Q: What is the target, and where is its site?

A: It is a transmembrane secretion effector from Fictibacillus, or possibly one domain of it. The site spans several strands and their neighbouring loops.

Q: Here is the target sequence: MNDKITVFIEYKVNSDRVGQYEKYMKKVLAALKKDGVSTPVWMKAIDQDFLYVECFDVSDPQAYISIKEKRLSTDHSVYGALEQMISGGLSKLHCWAFQKKGEEAF

And here is the starting minibinder: HLSEEELVARLKAFAEENYPNPENEPGEVAQLAARMYRAIRLYENSTDPRARRMLAKAIELMYQYLREQAQ

Predicted structure:
């Protein structure tokens, strides 16, 4: 009966910034933990070049709204630097959150 | 109970039956279906159990939304 909300984030990184991005993500993951995300998952797509995915849980819808606003803010001291690394900028960082409505696994 | 791999395989089958070519369709539903396929591909190609667990959870949640749209 857990009300946690699962957040899914995906974006493409500029091909000439991949090395910079991957090094910088250490700071992003640390900032996520400071914002209450204890176990963020970070992955690189196999089927699409330069596509990265992040997944994690947050405790409630307000926590999701807060983290989404921070992740999309060019003014955020840590997350804002991704503006220069993401292809098309933070407006192309796609962020969804889902909450399980039923207990049915399938 | 289904295993994690069995669950993802069944959710993949659902996507293939109901959204076989989502990249060829406009709209938010098609975009979500395309993202579900990407999550499935990441799952199939990952060896990290933690990443697989989070992906399977995300896939199931995307399925729940798409199931309602596929009526």
């Amino acid at each position: 009966m857990n009300d946690k909300i699962t957040v899914f984030i995906e974006y493409k990184v500029n091909s000439d910034r991949v090395g910079q991005y991957e090094k910088y993500m250490k700071k992003v993951l640390a900032a996520l933990k400071k914002d209450g995300v204890s176990t963020p998952v970070w992955m690189k797509a196999i089927d699409q070049d330069f596509l990265y995915v992040e997944c994690f849980d947050v405790s409630d819808p307000q926590a999701y709204i807060s983290i989404k606003e921070k992740r999309l803010s060019t003014d955020h001291s840590v997350y804002g630097a991704l503006e220069q690394m993401i292809s098309g900028g933070l407006s192309k960082l796609h962020c969804w959150a889902f909450q399980k409505k039923g207990e049915e696994a399938f | 109970h289904l295993s994690e791999e069995e669950l993802v395989a069944r959710l993949k089958a659902f996507a293939e039956e109901n959204y076989p070519n989502p990249e060829n369709e406009p709209g938010e539903v098609a975009q979500l279906a395309a993202r579900m396929y990407r999550a499935i591909r990441l799952y199939e190609n990952s060896t990290d159990p933690r990443a697989r667990r989070m992906l399977a959870k995300a896939i199931e949640l995307m399925y729940q939304y798409l199931r309602e749209q596929a009526q």

How should I read the outcomes?

A: All structures and effects here are computed rather than measured, so real binding may differ. Each round makes a change to the best design so far.

Q: What does E68Q do, in the binder's third helix?

A: It is predicted to be harmless, but brings no gain and is not kept. The starting design has no reliable placement on the target, and removing this negative charge does not supply one.

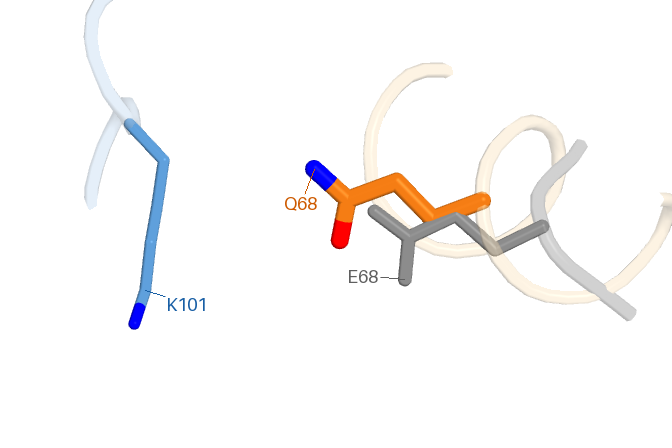
E68Q is shown with the old side chain in gray, the new one in orange and target Lys101 in blue. Dashes in these pictures mark polar contacts in a single prediction; only those that persist from model to model count as bonds in the text.

Q: And L42Y, in the second helix?

A: That is predicted to be harmful and is dropped. Neither version docks convincingly, so contacts cannot explain why.

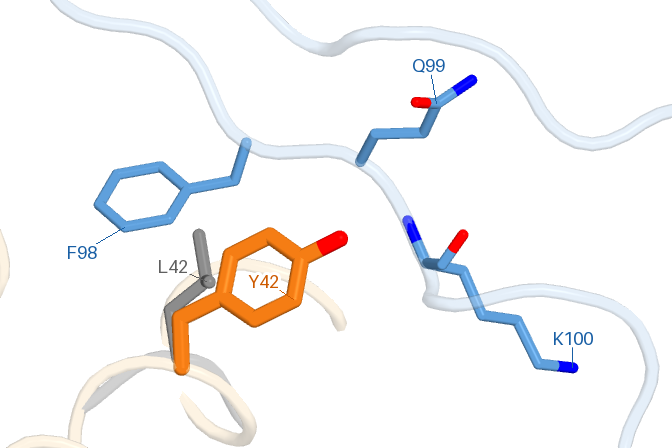
L42Y is shown with target Phe98, Gln99 and Lys100, the old binder laid onto the new pose.

Q: What about R35N, in the same helix?

A: The prediction is harmful, so Arg35 stays. The binder's placement remains uncertain with the shorter, neutral asparagine, leaving the cause unclear.

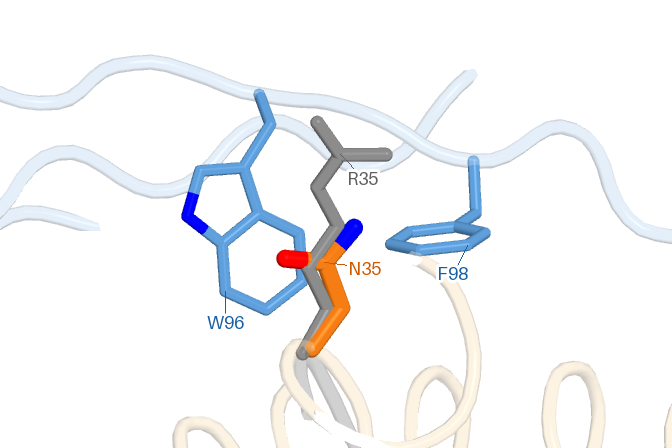
R35N is shown with target Trp96 and Phe98, the old binder laid onto the new pose.

Q: How does R67V fare, in the third helix?

A: It comes out as harmless and is not adopted. Trading a positive charge for a small hydrophobic branch leaves the docking unresolved.

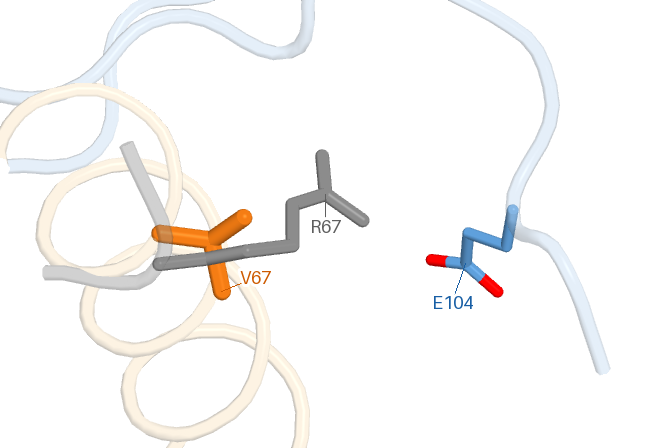
R67V appears with target Glu104.

Q: And L61F, further back along that helix?

A: This too is predicted to be harmless. An aromatic ring settles the binder no better than leucine, and the starting sequence remains the best design so far.

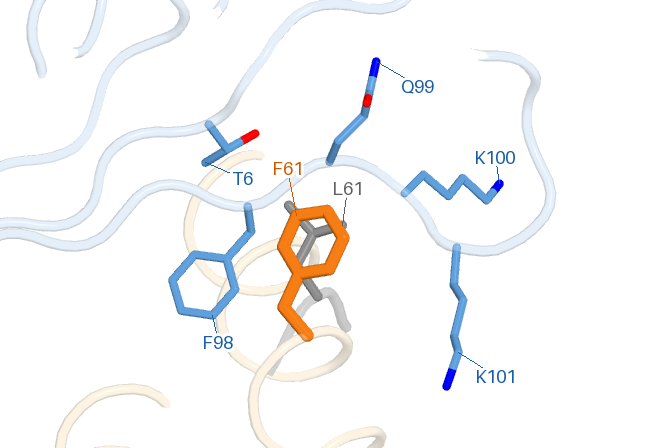
L61F appears with target Thr6, Phe98 and Lys100.

Q: What happens with R35S?

A: It is predicted to be very helpful and is carried forward. With arginine there is no trustworthy pose, whereas binder Ser35 hydrogen-bonds to target Glu10 and Trp96 and rests against that tryptophan. A small hydroxyl side chain probably lets the second helix approach the strands while satisfying their polar groups. Asparagine is polar too, so size and geometry seem to matter.

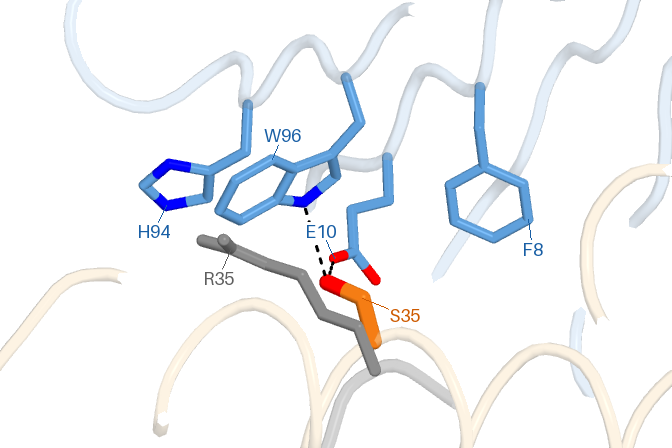
R35S is drawn with target Phe8, Glu10, His94 and Trp96.

Q: What about Q31E, one helical turn away?

A: It is expected to be harmful and is discarded. Either side chain lies against target Trp96, but binder Ser35 loses its packing there, even as binder Lys57 gains contact with target Thr6. The added charge may disturb the fit around the tryptophan.

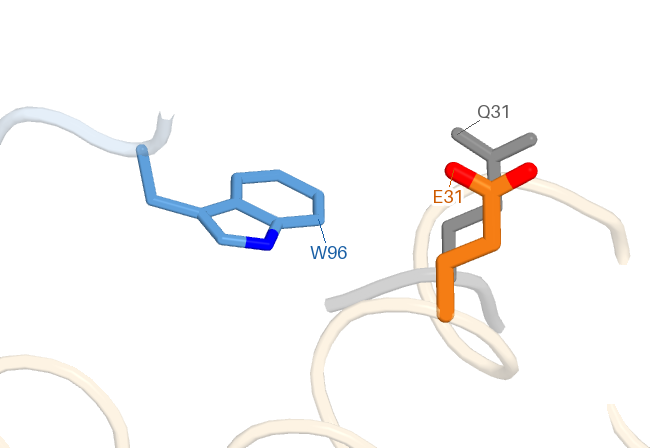
Q31E is drawn with target Trp96.

Q: And S35L?

A: Leucine is predicted to be very harmful, so serine stays. The hydrogen bonds to target Glu10 and Trp96 go, along with any dependable pose. Leucine has no hydroxyl and is probably too bulky.

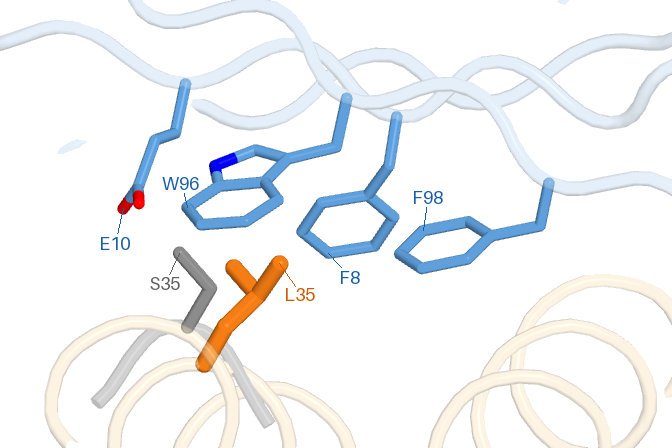
S35L is shown with target Phe8, Glu10, Trp96 and Phe98.

Q: What does L42Y do with Ser35 in place?

A: Here it is predicted to be very harmful and is dropped. Binder Leu42 nestles against target Ala45 and Val53, while the tyrosine version has no clear placement. This hydrophobic patch may lack room for a long ring with a polar tip.

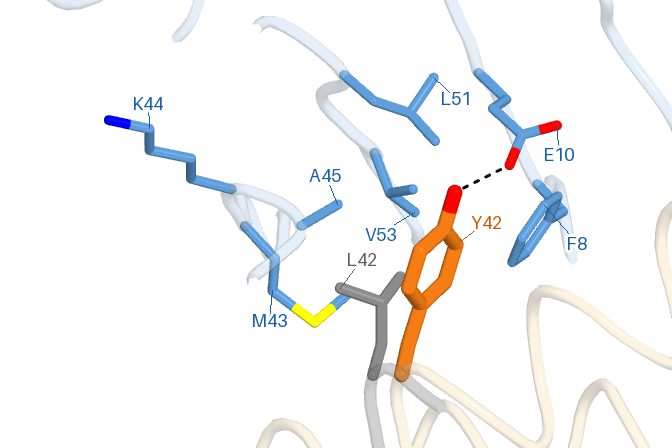
L42Y is shown with target residues including Ala45, Leu51 and Val53.

Q: How about E28M, early in the second helix?

A: The prediction is harmless, and Glu28 is retained. Glutamate and methionine both lean on target Trp96, suggesting that this contact does not depend on charge.

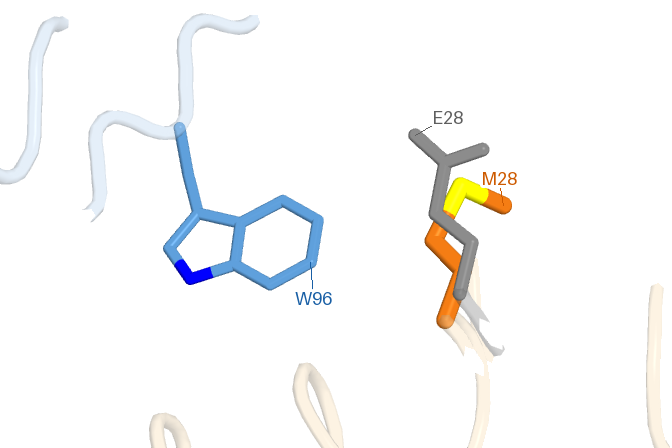
E28M appears with target Trp96.

Q: And M54L, in the third helix?

A: That change is predicted to be harmful and is left out. Binder Met54 touches target Val41, Cys55 and Phe56, but leucine misses Phe56. Methionine's longer, flexible chain probably reaches where a branched one cannot, although both are hydrophobic.

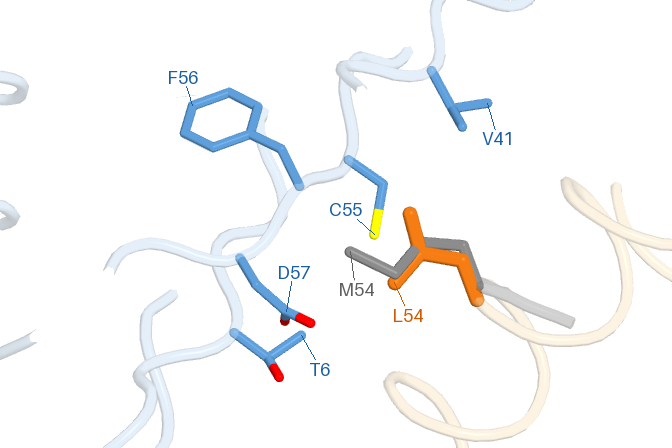
M54L appears with target Val41, Cys55 and Phe56.

Q: What does A58V do, a turn further along?

A: It is predicted to be helpful and joins R35S in the best design so far. Binder Ala58 only grazes target Thr6, Phe8 and Cys55. Valine sits against Phe8, and binder Lys57 gains packing with target Thr6. The extra methyl groups plausibly fill a gap beside the aromatic ring.

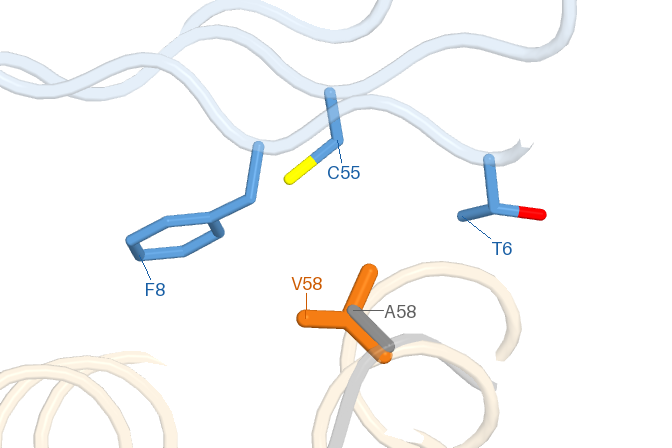
A58V is drawn with target Thr6, Phe8 and Cys55.

Q: What about S35Y on that design?

A: It is expected to be very harmful and is rejected. Tyrosine touches target Phe8, Glu10, His94 and Trp96 and hydrogen-bonds to His94, but gives up serine's bonds to Glu10 and Trp96. Binder Arg38 shifts its packing from target Gln48 to Glu10, while binder Leu2 and Ala39 lose target Phe106 and Phe8, respectively. The ring seems to win local contact at the expense of the wider fit.

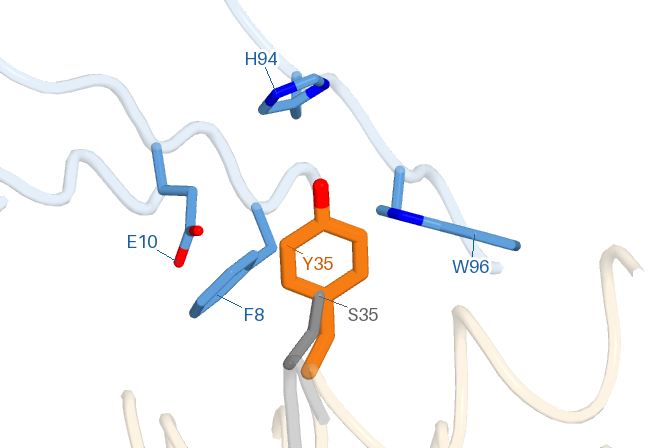
S35Y is drawn with target Phe8, Glu10, His94 and Trp96.

Q: And V58R?

A: Arginine is predicted to be very harmful, so valine stays. A pose with binder Val58 against target Phe8 gives way to uncertain docking. A long, positively charged chain may be hard to accommodate there.

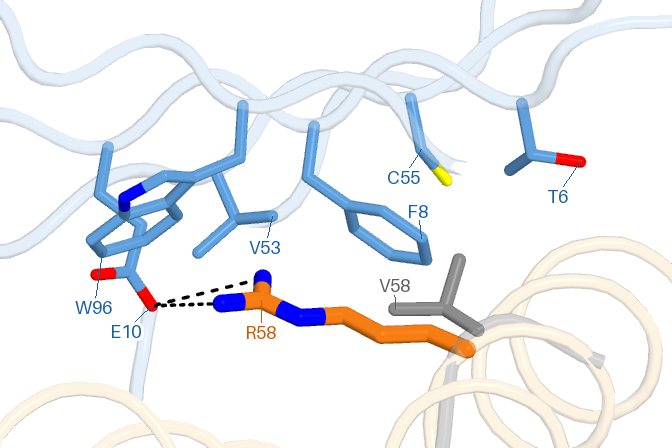
V58R is shown with target Thr6, Phe8, Val53 and Cys55.

Q: How does R38N fare, in the second helix?

A: It comes out as harmful and is not kept. Binder Arg38 forms a salt bridge with target Glu10 and lies along Gln48 and Leu51. Asparagine still touches Leu51 and hydrogen-bonds to Glu10 and Gln48, but binder Ser35 loses its packing against target Trp96. Neutral hydrogen bonds apparently do not replace arginine's charge and reach.

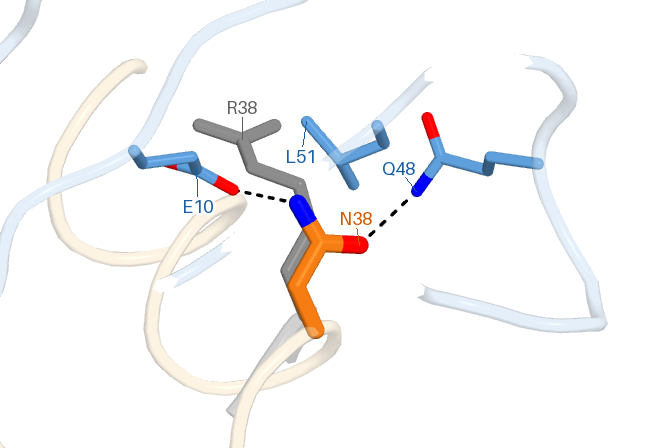
R38N is shown with target Glu10, Gln48 and Leu51.

Q: What happens with S35F?

A: The predicted effect is very harmful, and Ser35 remains. Phenylalanine cannot make serine's hydrogen bonds to target Glu10 and Trp96, and the binder no longer docks reliably. Crowding is again a likely contributor.

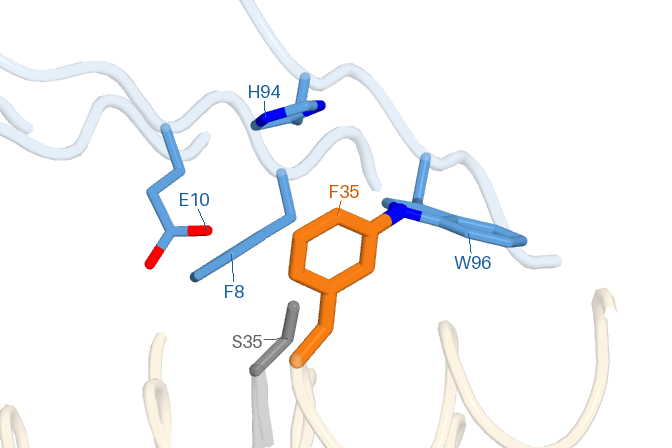
S35F appears with target Phe8, Glu10, His94 and Trp96.

Q: And R67Y, near the binder's C-terminus?

A: It is predicted to be harmless and is not taken up. Neither residue keeps a stable contact with the target, which may be why the swap matters so little.

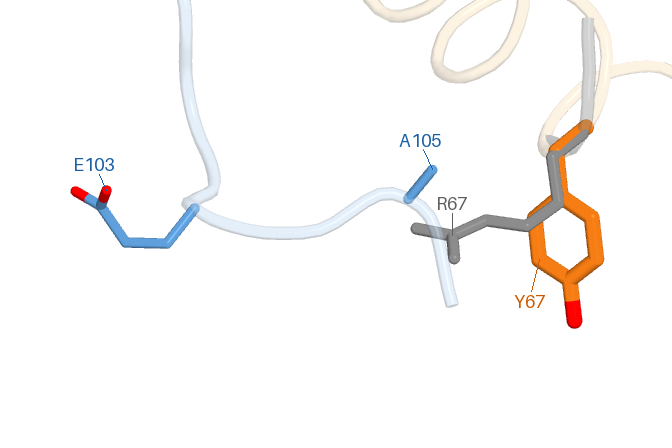
R67Y appears with target Glu103 and Ala105.

Q: What about V58E?

A: Glutamate is predicted to be harmless, though without a gain valine is retained. It keeps the contact with target Phe8 and adds Thr6 and Cys55, while binder Ala51 meets target Met43. Its carbon stem may stand in for valine, so the position does not appear to exclude every charged residue.

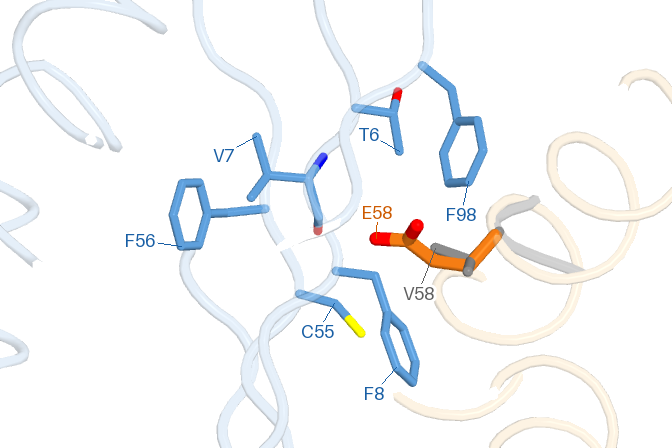
V58E is drawn with target Thr6, Phe8, Cys55 and Phe98.

Q: And L55Y, in the third helix?

A: This is expected to be very harmful and is dropped. Tyrosine touches target Met43 as leucine does, but binder Leu2, Ala39 and Met54 lose target Phe106, Phe8 and Phe56, respectively. The larger ring may lever the binder out of position.

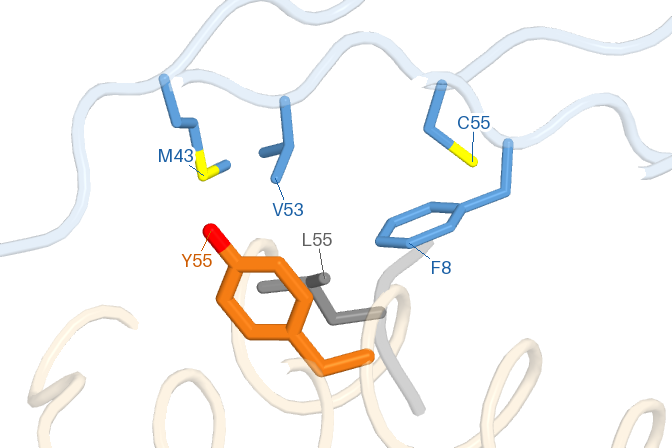
L55Y is drawn with target Phe8, Met43, Val53 and Cys55.

Q: Which design is best overall?

A: It is R35S+A58V, predicted to be far better than the start, with a confidently modelled interface. Its sequence is: HLSEEELVARLKAFAEENYPNPENEPGEVAQLAASMYRAIRLYENSTDPRARRMLAKVIELMYQYLREQAQ

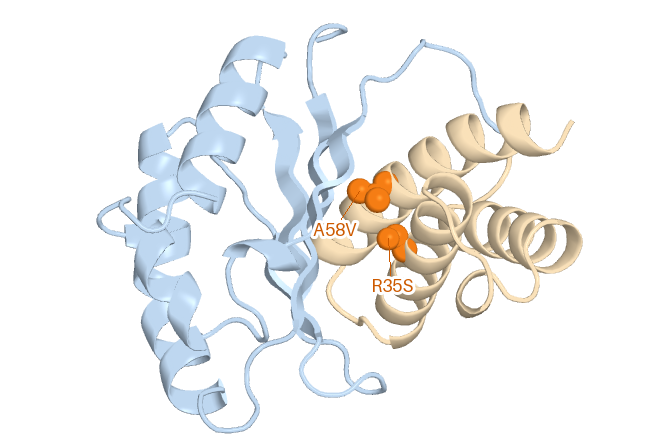
The whole final complex shows the target in pale blue, the binder in pale orange and the R35S+A58V side chains as orange spheres.

Q: What does this target want from a binder?

A: On the second helix, the predictions favor a small serine at 35, hydrogen-bonded to target Glu10 and Trp96, with binder Arg38 pairing with the same glutamate. They prefer neutral Gln31 against target Trp96, and aliphatic Leu42 against target Ala45 and Val53.

On the third helix, they favor flexible Met54 reaching target Phe56, Leu55 against target Met43, and a medium-sized residue at 58, valine or glutamate, against target Phe8. Binder Leu2, Leu7, Arg10, Leu11 and Tyr63 also gather around target Phe106, though no round tests them. Binder positions 28 and 67 tolerate the changes tried.

The predictions argue against larger residues at binder position 35, tyrosine at 42 or 55, arginine at 58, glutamate at 31, and shortening Arg38 or Met54. They favor added bulk only where it leaves the surrounding fit intact.